The target is an HPt domain-containing protein from Planctomycetota.

Target sequence: MTGTPTKSEPLCSLLGEDPELRDIVELFVEEMAERISSLLDGLNGSDWEGLRRRAHQLKGAAGSYGFPPITDSASRLEEAIRKSHPEGEIRRLVEELVDLCGRAQAAP

Starting nanobody binder, numbered sequentially along the chain: QVQLVESGGGVVQAGGSLRLSCAASGSTFNIKIMAWYRQAPGNVRRLVAAIPTGDGFTNYEDSVRGRFTISRDNAENTVSLQMNSLKPEDTAIYYCNVRRRDDDLAPFESSWGQGTQVTVSS

All structures and binding effects described here are computed rather than measured.

With P52I, the binder's predicted hold on the target loosens. Pro52, in CDR2, lies against the target's Ala61 and Tyr65, and its backbone forms a hydrogen bond with the target's Ser64. The mutant has no reliable modelled pose, so its contacts are unknown. Isoleucine is also nonpolar, but it lacks the ring that restrains proline's backbone, and that restraint may matter here.

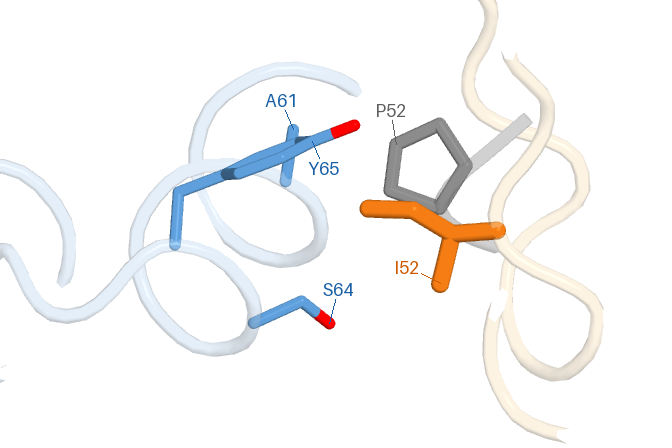
P52I beside target Ala61, Ser64 and Tyr65, with the old side chain gray, the new one orange and target residues blue. The close-ups each come from a single predicted structure, whose polar contacts are dashed; the text goes by what most predictions agree on, which may be fewer bonds.

A different change is made at the same position: P52R. The predicted outcome for binding is a steep decline. Again the complex cannot be modelled with confidence. A long, charged arginine is probably hard to accommodate where the compact proline meets the target's helix.

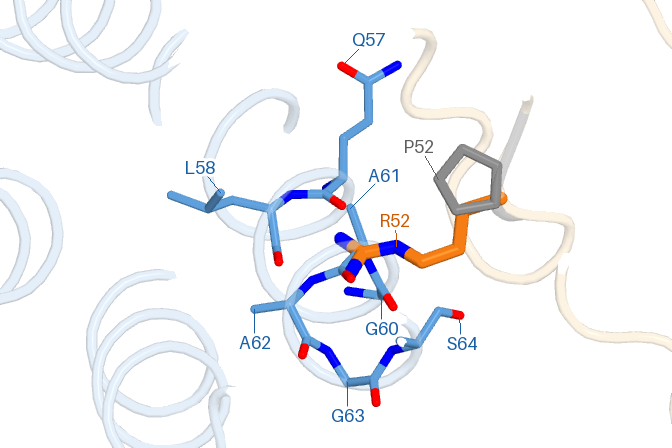
P52R laid onto the earlier design's pose, near target Gln57, Leu58 and Gly60 through Ser64.

Calculations indicate that F57K strongly disfavors complex formation. The binder's Phe57, also in CDR2, nestles among the target's Phe28, Arg35, Gln57, Leu58 and Ala61. Lysine's placement is uncertain, but it removes a broad aromatic surface and would bring a positive charge near Arg35, both plausible costs.

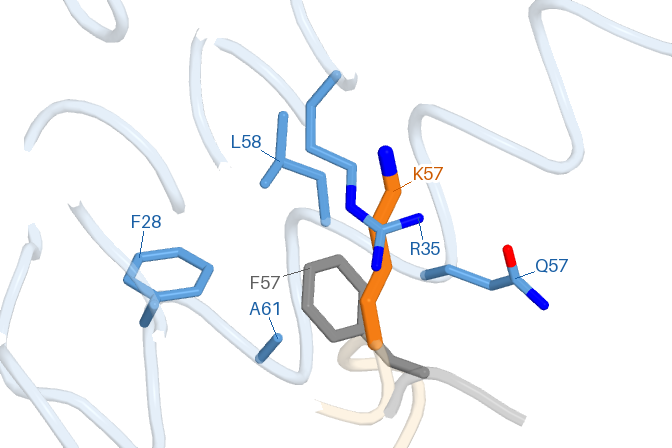
F57K laid onto the earlier design's pose, among target Phe28, Arg35, Gln57, Leu58 and Ala61.

Incorporating G56K is expected to reduce affinity. Gly56 in CDR2 only grazes the target's Gln57, and the mutant yields no dependable pose, so contacts do not explain the result. Glycine can adopt backbone angles that other residues resist, which this loop may require.

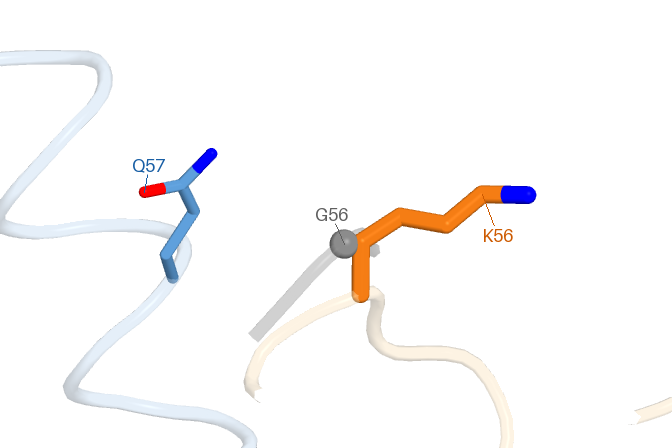
G56K near target Gln57.

Introducing S110H into the binder increases its predicted affinity. Ser110, in CDR3, donates or accepts a hydrogen bond with the target's Glu20. Histidine gives up that bond and instead rests against both Glu20 and Leu21, while the binder's Asn59 gains packing with the target's Tyr65. A ring that is polar yet offers a flat face seems to suit this partly acidic, partly nonpolar patch. The mutant becomes the best design so far.

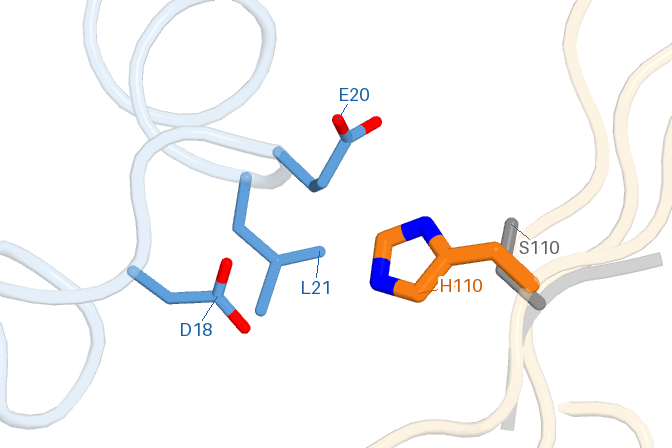
S110H beside target Asp18, Glu20 and Leu21.

The complex formed by the target and the binder bearing F57V is predicted to be much looser than with the best design so far. No trustworthy pose emerges. Valine keeps the nonpolar character of phenylalanine, but it is probably too short to span the site between the target's Phe28 and Leu58.

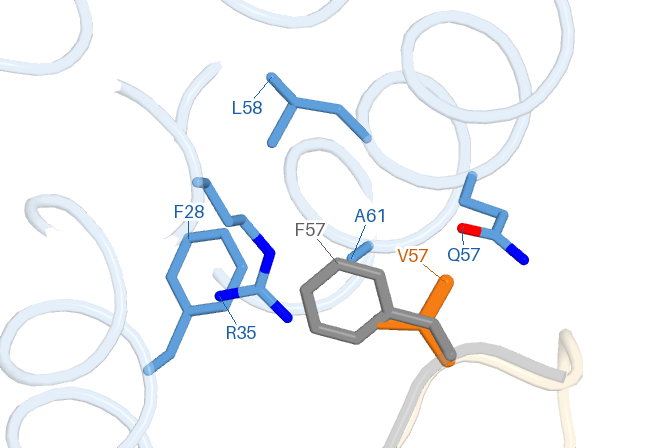
F57V among target Phe28, Arg35, Gln57, Leu58 and Ala61.

With P52N, the binder's modelled grip weakens sharply. The mutant's position on the target is unresolved. Asparagine is fairly small, so avoiding a long side chain is apparently not enough. It also puts a polar amide where proline offers a nonpolar ring to the target's Ala61 and Tyr65.

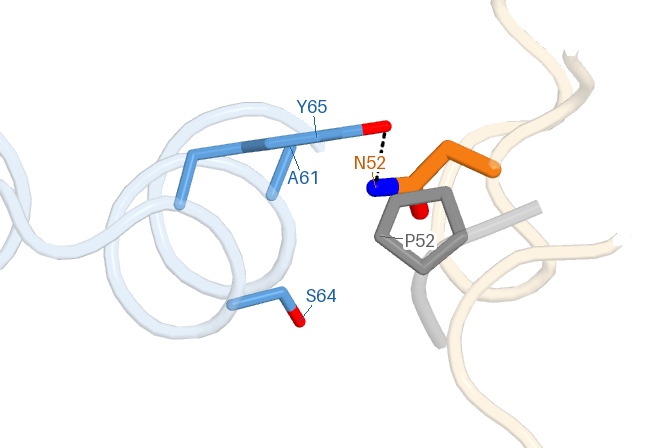
P52N beside target Ala61, Ser64 and Tyr65.

The next mutation is P52L, and the computed outcome for binding is a large decline. This mutant also lacks a credible pose. Since nonpolar, polar and charged replacements all fare worse, the likeliest inference is that the site depends on proline's particular shape and backbone restraint.

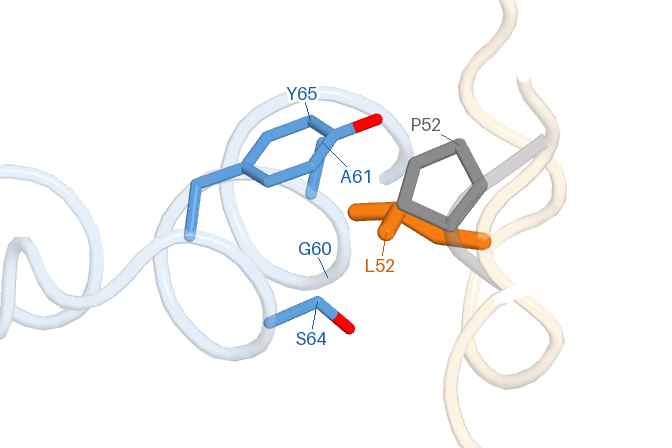
P52L laid onto the earlier design's pose, near target Gly60, Ala61, Ser64 and Tyr65.

Calculations suggest that N59Q works strongly against complex formation. Asn59 in CDR2 touches the target's Leu27 and both packs against and hydrogen-bonds to Glu31 and Tyr65. Glutamine carries the same amide on a chain one carbon longer. Its contacts cannot be established, but the extra length may put the amide out of register with those two partners.

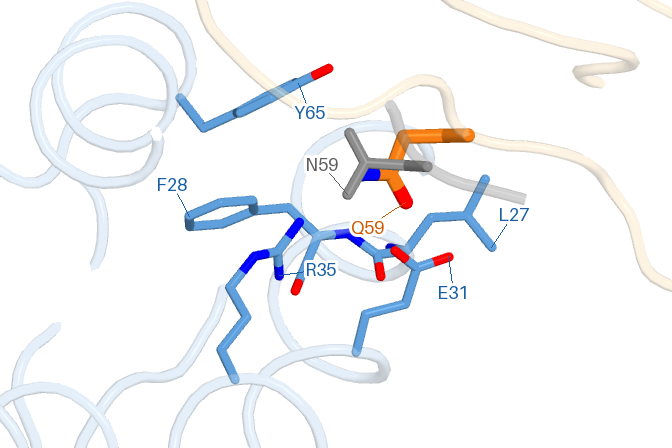
N59Q among target Leu27, Phe28, Glu31, Arg35 and Tyr65.

Incorporating R99K is predicted to boost affinity. Arg99, in CDR3, hydrogen-bonds to the backbone of the target's Glu20 and lies along Leu21 and Ile24. Lysine keeps the bond and the Leu21 contact, though it does not touch Ile24 in this model. Meanwhile, the binder's His110 gains a hydrogen bond to the target's Asp18. The slimmer lysine may preserve the useful charge while letting its neighbor settle. R99K is carried forward with S110H.

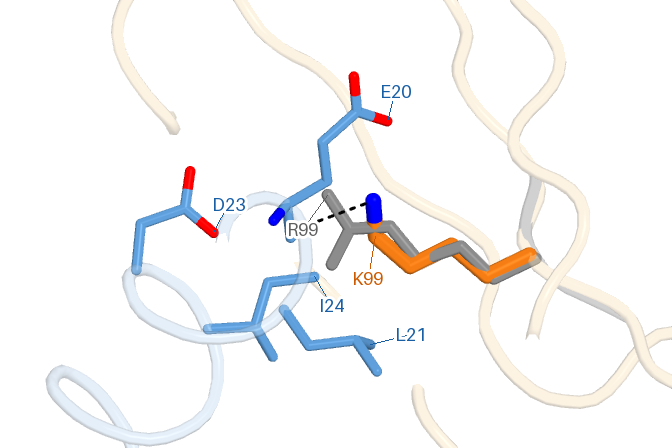
R99K beside target Glu20, Leu21, Asp23 and Ile24.

Introducing F108Y raises the binder's computed affinity. Phe108 in CDR3 covers the target's Leu15 and Leu21. Tyrosine retains both contacts and adds a hydrogen bond to the backbone of the target's Ser64, so its hydroxyl appears to find a partner at no cost in packing. Elsewhere, the binder's Ile33 now touches Ser64, its Arg101 hydrogen-bonds to the backbone of Gly63, and its His110 leans against Asp18. These gains may contribute too. F108Y joins the best design so far.

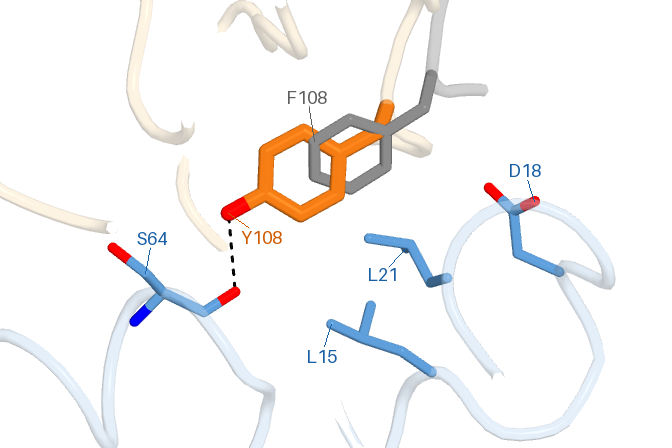
F108Y beside target Leu15, Asp18, Leu21 and Ser64.

The complex with the binder bearing D103S is predicted to be about as tight as with the best design so far. Neither aspartate nor serine at this CDR3 position makes a lasting contact with the target, which probably explains why removing the charge matters little. The packing of the binder's His110 against Asp18 is lost without evident cost. The mutation is not kept.

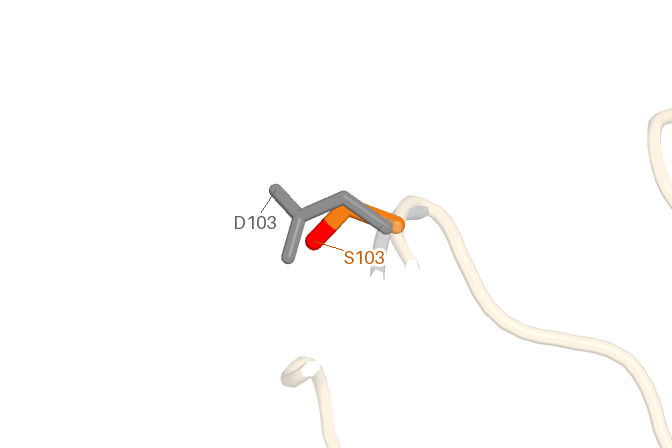
D103S, with no target residue close enough to be drawn.

With L105S, the binder's predicted hold is essentially unchanged. This CDR3 position also makes no consistent contact with the target, before or after mutation. A nonpolar side chain that covers no target surface presumably adds little to binding. Leu105 stays.

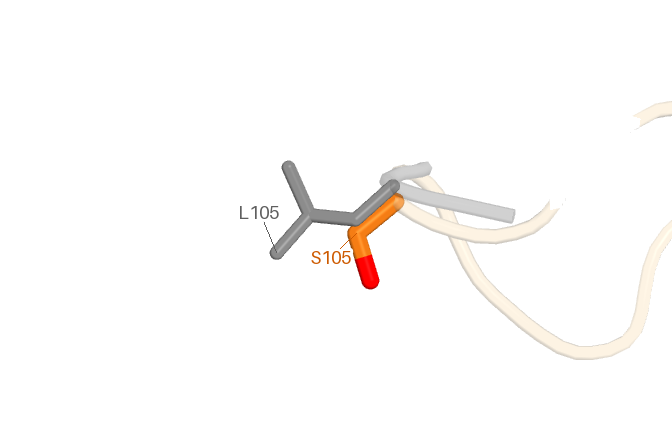
L105S, with no target residue near enough to show.

Another change is made to the binder: F57Y. The predicted outcome for binding is no appreciable change. Tyrosine preserves phenylalanine's contacts with the target's Phe28, Arg35, Gln57, Leu58 and Ala61, and adds a hydrogen bond to Arg35. A new bond need not bring a net gain, perhaps because both partners must give up water to form it. Phe57 is retained.

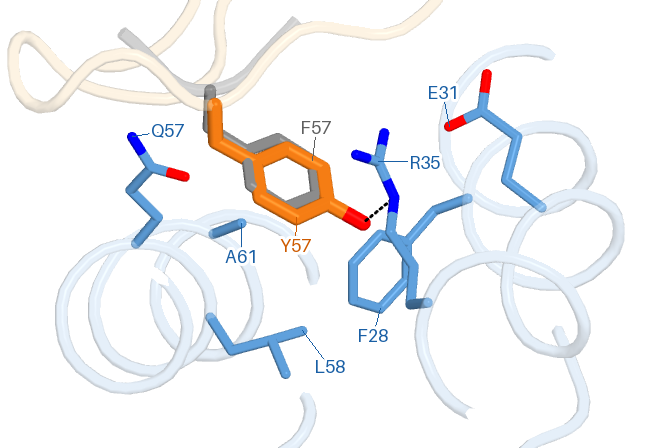
F57Y among target Phe28, Glu31, Arg35, Gln57, Leu58 and Ala61.

Calculations indicate that K99I strongly disfavors binding. In the model of the best design so far, Lys99 touches the target's Leu21 and Ile24. Isoleucine does the same, but cannot supply the hydrogen bond to the Glu20 backbone that both lysine and arginine make.

Contacts also shift farther away. The binder's Pro52 and Asp55 lose their backbone bonds to Ser64 and Gln57, respectively, and its Thr53 leaves Gly60. In exchange, the binder's Lys32 bonds through its backbone to Ser64, its Ile33 touches Ile24, and its Asp55 bonds to His56. A long, positively charged donor at position 99 may therefore help seat the whole binder. Lys99 stays.

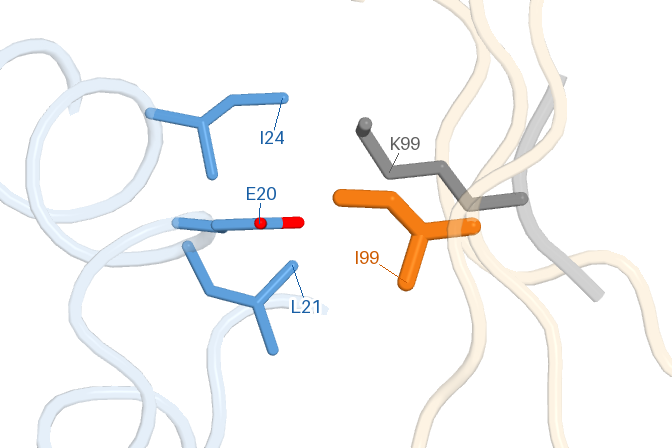
K99I beside target Glu20, Leu21 and Ile24.

Incorporating F57M is expected to reduce affinity greatly. Methionine reaches the same target residues as phenylalanine, and the only contact lost is the packing of the binder's Asn59 against Tyr65, which hardly accounts for so large an effect. With lysine and valine also faring poorly and tyrosine tolerated, the site seems to need a flat, rigid aromatic ring.

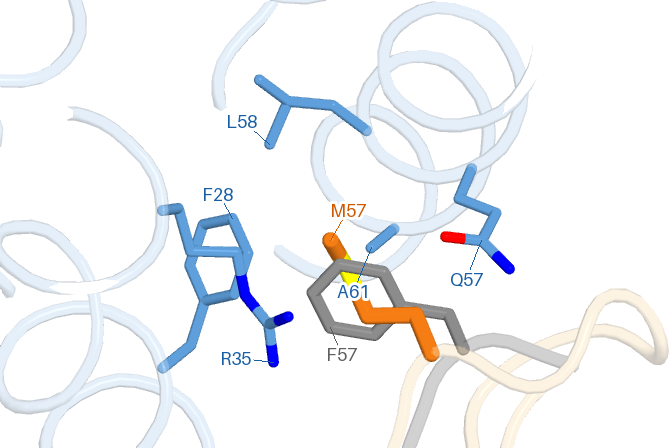
F57M among target Phe28, Arg35, Gln57, Leu58 and Ala61.

Introducing D55N leaves the predicted affinity about the same. Asp55 in CDR2 lies against the target's His56 and Gln57 and bonds to Gln57 through its backbone. Asparagine keeps the Gln57 interactions and trades the His56 packing for a hydrogen bond to that residue's backbone, while the binder's His110 loses its packing with Asp18. The negative charge appears dispensable, but the mutation offers no advantage and is not kept.

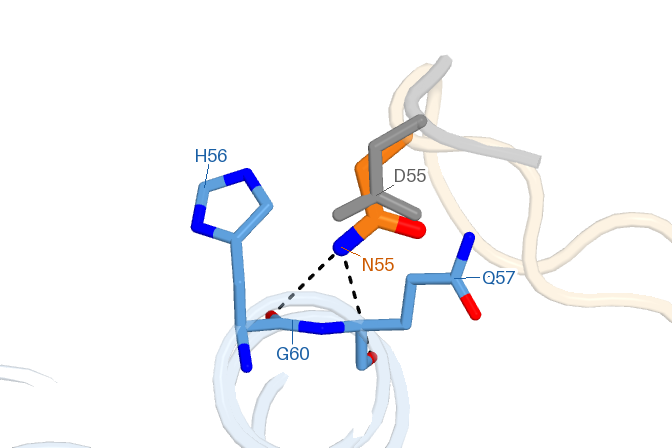
D55N beside target His56, Gln57 and Gly60.

The best design overall carries R99K/F108Y/S110H, all in CDR3. It has a confidently modelled interface and is predicted to bind far better than the starting nanobody.

Final sequence: QVQLVESGGGVVQAGGSLRLSCAASGSTFNIKIMAWYRQAPGNVRRLVAAIPTGDGFTNYEDSVRGRFTISRDNAENTVSLQMNSLKPEDTAIYYCNVKRRDDDLAPYEHSWGQGTQVTVSS

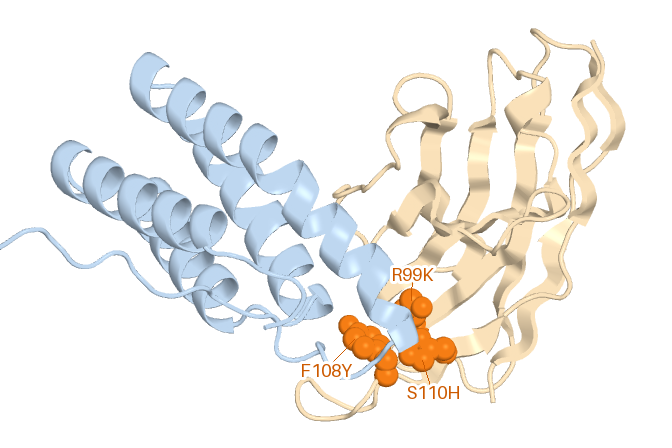
The final complex, with the target pale blue, the binder pale orange and the side chains that differ from the start as orange spheres.

Against this target, the predictions favor a CDR2 that keeps Pro52 against the target's Ala61 and Tyr65, glycine at 56, and an aromatic ring at 57 in the site lined by Phe28, Arg35 and Leu58. They also favor the short amide of Asn59 between the target's Glu31 and Tyr65. The binder's framework adds contacts that no mutant tests, including Leu47 against the target's Asp23, Ile24 and Leu27, and a salt bridge from Arg65 to the target's Glu31.

In CDR3, the predictions favor side chains that combine packing around the target's Leu21 with a hydrogen bond: lysine at 99 for the Glu20 backbone, tyrosine at 108 for the Ser64 backbone, and histidine at 110 for Asp18. Binder positions 55, 103 and 105 tolerate the replacements tried without benefiting. The changes to avoid, by these predictions, are replacing Pro52, putting lysine at 56, removing the aromatic ring at 57, lengthening Asn59, and placing a purely nonpolar side chain at 99.